The target is a putative glycosyl transferase from Enterobacteriaceae.

Target sequence: MPSKLTNILAVGGNAVITAEAHTELGQLCETFPGIAVCVEPESVEALVAGIRQALLLPKHNTVAREYAERTLDKENVLRQFINDIRG

Starting minibinder sequence: SESAEIAAVEALAERVEKALPELIEEMRRSGSQRIILILHEAMSKSKNPSVRRVYAEKMERIESKFNAANQ

All structures and effects on binding described here are computed, and none has been tested experimentally.

## Design 1: V16→A

V16, in the binder's first helix, rests against target V44 and L47. The interaction made by the V16→A variant is predicted to keep roughly the strength of the starting design, which remains the running best. Alanine only grazes those residues, while binder I38 gains a contact with target K4. Valine's extra bulk apparently contributes little.

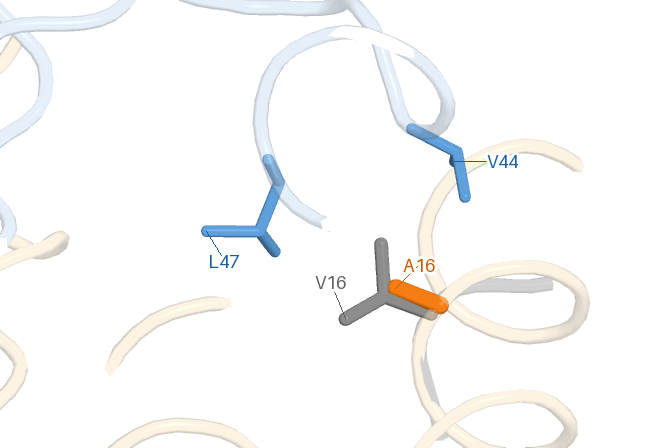
V16→A is shown with the old side chain in gray, the new one in orange, and target V44 and L47 in blue. Each close-up shows one of several predicted models, with close polar atoms joined by dashes; the text follows the consensus of the predictions, so the two can differ.

## Design 2: L12→M/R34→E/N67→I

In the binder, first-helix L12 contacts target E42, S43 and V44, loop residue R34 brushes target I8 and N14, and second-helix N67 brushes target K4. When introduced into this binder, L12→M/R34→E/N67→I is predicted to impair binding. M12 no longer reaches S43, E34 and I67 stay peripheral, and binder Q33 loses its hydrogen bond to the backbone of target L57. These losses may matter, but no single mutation can be blamed.

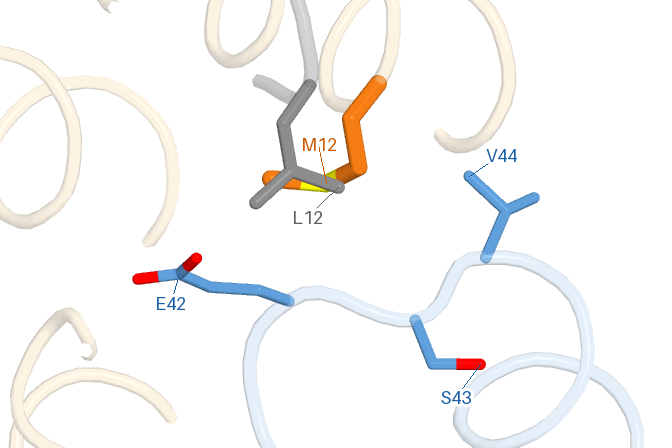
L12→M is shown with target E42, S43 and V44.

## Design 3: L39→F/K45→E/F66→P

Binder strand residue L39 contacts target T18 and L47, and loop residue K45 contacts target E42; their backbones hydrogen-bond to T18 and E42, respectively. Second-helix F66 lies against target I51. The predicted affinity of the L39→F/K45→E/F66→P variant, set against the running best, comes out far behind. No reliable bound arrangement emerges. Proline may disrupt the helix, glutamate may repel E42, or phenylalanine may crowd the strand.

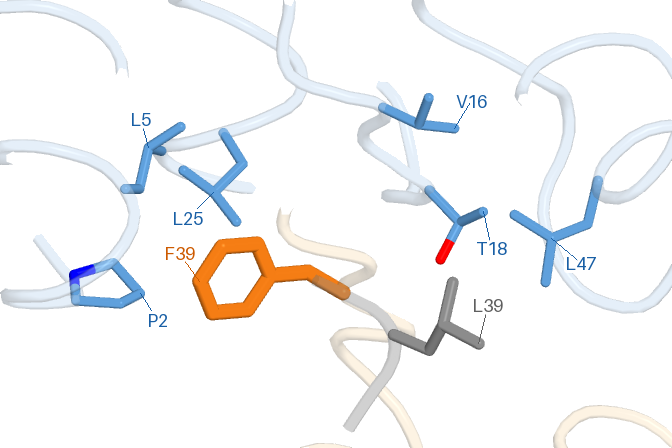
L39→F is shown with target P2, L5, V16, T18, L25 and L47.

## Design 4: A19→P

A19 sits within the binder's first helix, just within reach of target V48. If the binder is given A19→P, it will likely bind the target much worse. The variant cannot be placed on the target with confidence. Proline lacks the amide hydrogen needed for helical hydrogen bonding, so it probably distorts the helix that presents the neighboring contact residues.

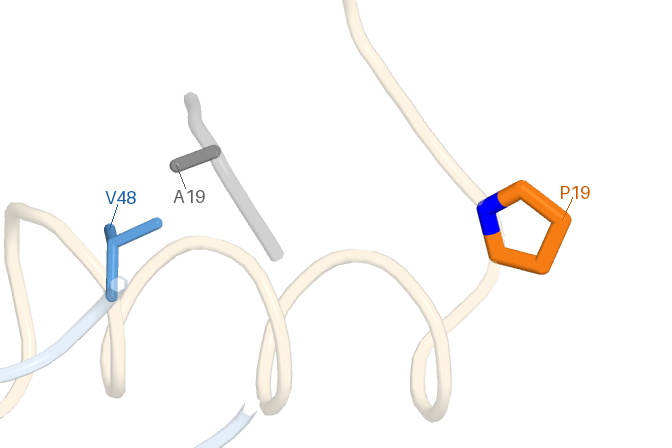
A19→P is laid onto the earlier design's pose, beside target V48.

## Design 5: E22→R/E26→Q/S30→A

Along the binder's first helix, E22 and E26 form salt bridges with target R52, and S30 grazes target L55. E22→R/E26→Q/S30→A likely disfavors complex formation. R22, Q26 and A30 make only glancing contact with target R52, L55 and K59, respectively, and binder Q33 loses its bond to target L57. Removing the negative charges facing R52, and adding a positive one, is a plausible cause.

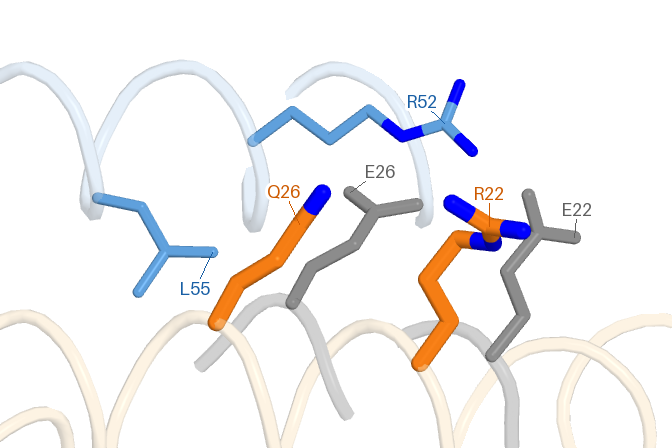
E22→R and E26→Q are shown with target R52 and L55.

## Design 6: V16→M

Binder V16, which contacts target V44 and L47, now becomes a longer, flexible residue. If the binder takes on V16→M, its engagement with the target will likely be enhanced, and this design becomes the running best. M16 keeps the same partners. Binder S32 and A42 gain contacts with target K59 and P41, respectively, while binder L39 leaves L47. Since alanine is tolerated here, methionine may supply a hydrophobic reach that neither shorter residue offers.

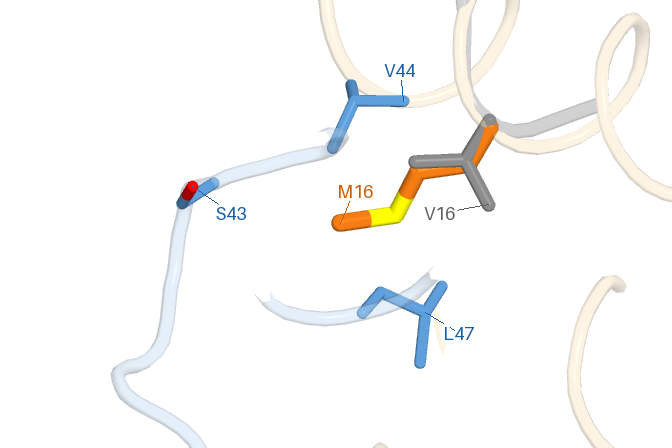
V16→M is shown with target S43, V44 and L47.

## Design 7: E26→M

First-helix E26 of the binder pairs with the positive charge of target R52. The modeled interaction made by the E26→M variant loses strength against the running best. Methionine lies against target R52 and L55, but the salt bridge is gone, and binder L23 loses contact with R52. Nonpolar contact seems a poor substitute for charge pairing here, consistent with design 5.

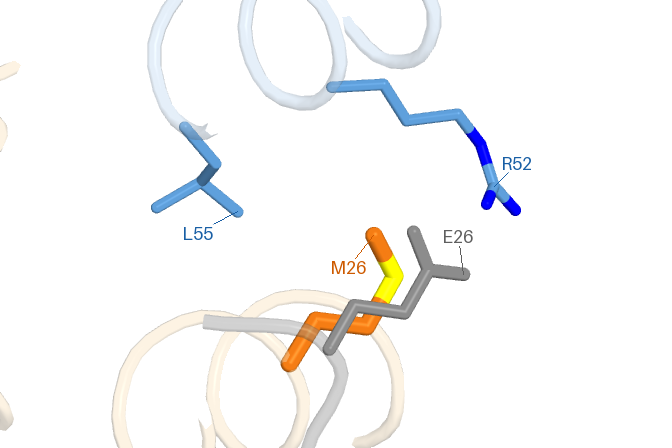
E26→M is shown with target R52 and L55.

## Design 8: E25→K

E25, also in the binder's first helix, has no lasting contact with the target. When introduced into this binder, E25→K has essentially no predicted effect on binding, and it is not carried forward. Lysine finds no steady partner either, which probably explains why even a charge reversal is tolerated.

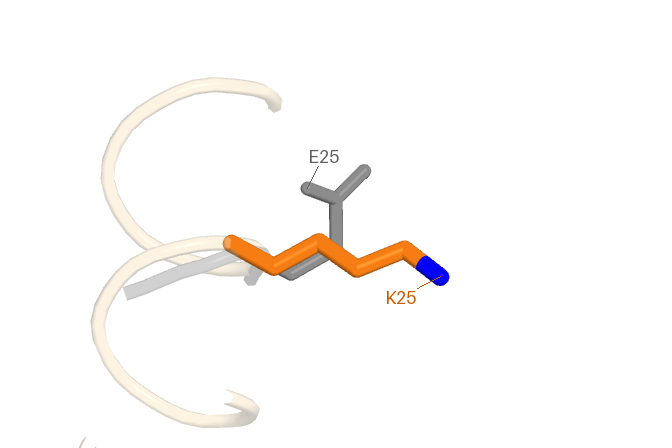
E25→K is shown with no target residue close enough to draw.

## Design 9: L39→I

In the running best, strand residue L39 touches target T18 and hydrogen-bonds to it through its own backbone. The computed affinity of the L39→I variant comes out ahead, making it the running best, with M16 retained.

I39 itself hardly touches T18, but binder H40 now bonds to T18 backbone to backbone. Binder M16 and I36 gain contacts with target E42 and K4, while binder S32, L37 and E41 lose theirs with target K59, I51 and P2. Beta-branched isoleucine favors an extended backbone, so the benefit may lie in better strand pairing.

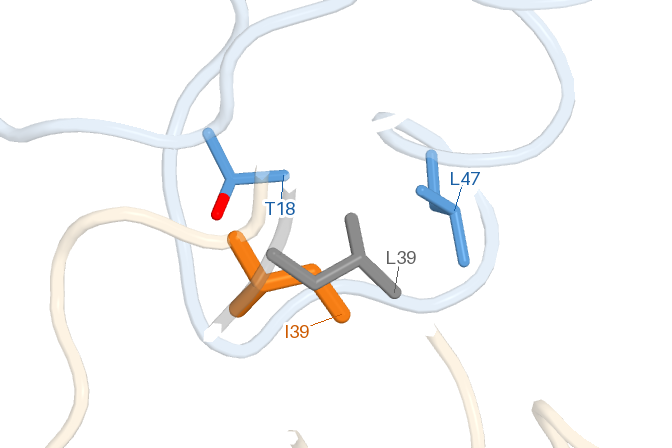
L39→I is shown with target T18 and L47.

## Design 10: M16→T/E22→L/M43→V

On the binder's first helix, M16 contacts target E42, V44 and L47, and E22 forms a salt bridge with target R52. Binder loop residue M43 skims E42. If the binder is given M16→T/E22→L/M43→V, it will likely bind far worse. Modeling yields no convincing complex. Leucine cannot form the salt bridge, and threonine is short, polar and poorly suited to helices, but the individual effects cannot be separated.

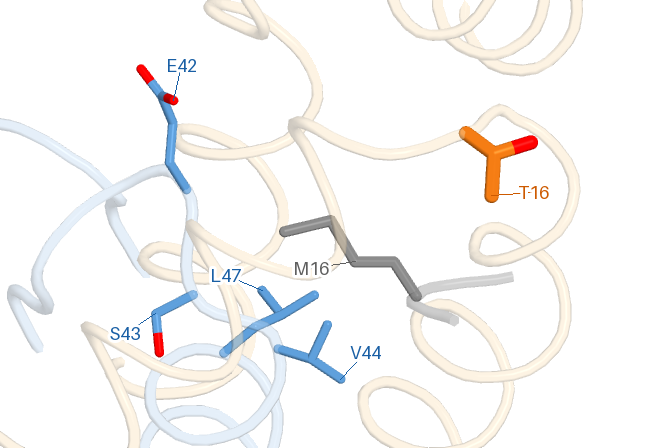
M16→T is laid onto the earlier design's pose, with target E42, S43, V44 and L47.

## Design 11: R15→P

Binder R15, in the first helix, leans on target V44 and forms a salt bridge with target E45. R15→P is expected to strongly disfavor complex formation. The binder's position on the target becomes uncertain. Proline removes the charge and, as in design 4, probably disturbs the helix.

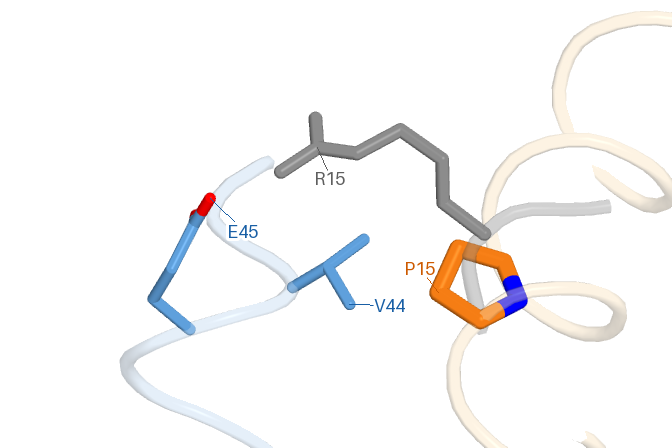
R15→P is shown with target V44 and E45.

## Design 12: I36→Y/Y55→E/F66→P

Binder strand residue I36 contacts target K4 and I8 and pairs with the backbone of target N14 and V16. In the binder's second helix, Y55 touches target E42 and F66 touches target I51. If the binder takes on I36→Y/Y55→E/F66→P, its engagement with the target will likely be severely impaired. There is no dependable complex to inspect. The helical proline, shared with design 3, is a suspect, although a bulky tyrosine or a negative charge near E42 could also be responsible.

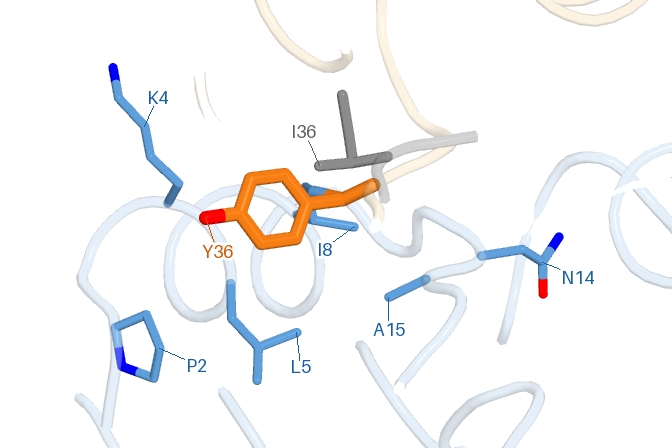
I36→Y is shown with target P2, K4, L5, I8, N14 and A15.

## Design 13: R34→K/I36→G/S46→Y

In the binder's loops, R34 lightly touches target I8 and N14, and S46 has no steady target partner. Strand residue I36 contacts target K4 and I8 while bonding to the backbone of target N14 and V16. The predicted interaction made by the R34→K/I36→G/S46→Y variant gains strength over the running best, and all three mutations are carried forward.

K34 only brushes N14, and G36 gives up the side-chain contacts but keeps the backbone pairing. Y46 rests against target E42 and hydrogen-bonds to it, while binder K45 gains a salt bridge to the same residue. Binder H40 now touches target T23, and the backbone of binder S44 bonds to target E20. Meanwhile, binder M16 loses target E42 and V44, and binder L37 loses target L47. A better-anchored loop may outweigh these losses, though no mutation can be credited alone.

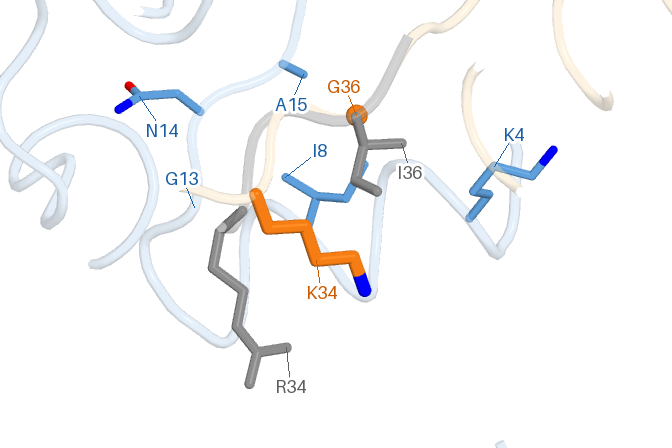
I36→G and R34→K are shown with target K4, I8, G13, N14 and A15.

## Design 14: I35→L

I35, in the loop before the binder's strand, nestles against target V16, A54 and L55. When introduced into this binder, I35→L is predicted to impair binding greatly. Leucine keeps A54 and L55 but exchanges V16 for target N14. Binder Q33 loses its bond to target L57, while binder H40 gains a backbone hydrogen bond to target T18. The site may require isoleucine's particular branching, though these modest shifts do not fully explain so large a drop.

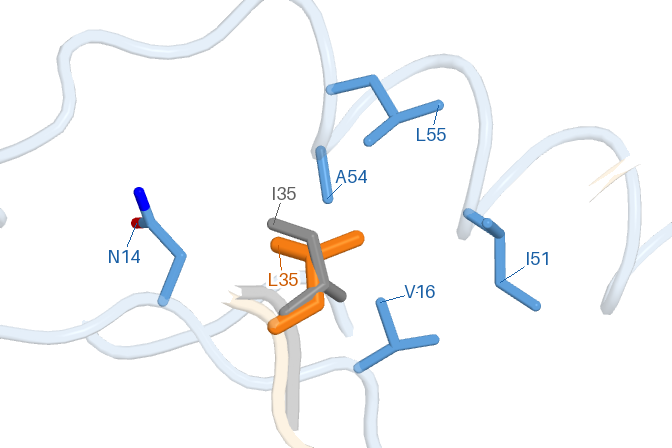
I35→L is shown with target N14, V16, I51, A54 and L55.

## Design 15: S44→H

Binder loop residue S44 hydrogen-bonds to target E20 through its backbone and side chain. The predicted affinity of the S44→H variant comes out far behind that of the running best. Histidine merely grazes target E20 and H22, and binder M43 loses its contacts with target E20, P41 and E42. Gains between binder L37 and target L47, and between binder H40 and target T18, do not compensate. Serine's small size and hydroxyl probably let this loop sit close to the target.

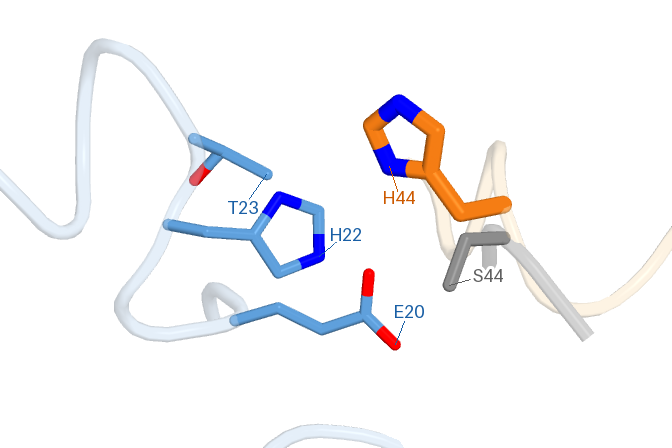
S44→H is shown with target E20, H22 and T23.

## Design 16: E14→R/G36→P/M43→S

In the binder, first-helix E14 has no steady target contact, strand residue G36 pairs with the backbone of target N14 and V16, and loop residue M43 lies across target E20, P41 and E42. E14→R/G36→P/M43→S likely disfavors complex formation by a wide margin.

R14 remains unengaged. P36 touches target I8 and A15 and keeps the bond to V16 but loses that to N14, as expected without an amide hydrogen. S43 retains only E42, to which it hydrogen-bonds. Binder L37 gains target L47, and binder I38 loses target K4. Interrupted strand pairing and reduced loop packing may both contribute.

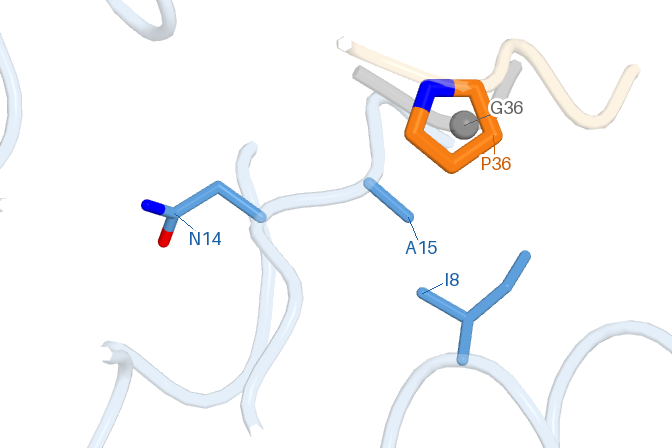
G36→P is shown with target I8, N14 and A15.

## The overall best design

Design 13 is the overall best. It carries V16→M/R34→K/I36→G/L39→I/S46→Y, has a confidently modeled interface, and is predicted to bind far better than the starting design.

Final sequence: SESAEIAAVEALAERMEKALPELIEEMRRSGSQKIGLIIHEAMSKYKNPSVRRVYAEKMERIESKFNAANQ

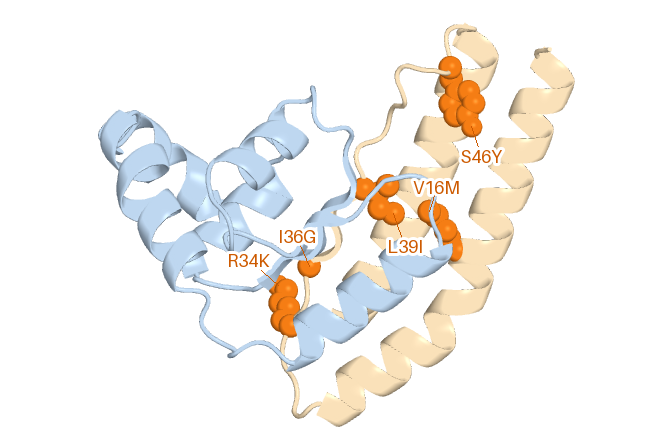
The whole final complex is shown with the target in pale blue, the binder in pale orange, and side chains that differ from the start as orange spheres.

## What this target wants from a binder

The predictions favor a binder whose backbone at positions 36, 38 and 40 pairs with target N14, V16 and T18. Isoleucine is preferred to leucine at binder positions 35 and 39, while glycine can suffice at 36.

Against the target helix bearing L47, V48, I51 and L55, the favored binder presents hydrophobic M16, L23, M27 and F66. Acidic side chains at binder positions 22 and 26 complement target R52, with the clearest evidence for E26. In the loop after the binder's strand, the models favor a small hydrogen-bonding serine at 44 facing target E20, with M43, K45 and Y46 gathered around target E42, although those three are supported only by combined mutations and modeled contacts.

The predictions argue against proline in the binder's contacting helices or paired strand, loss of negative charge opposite target R52, and a bulky replacement for binder S44.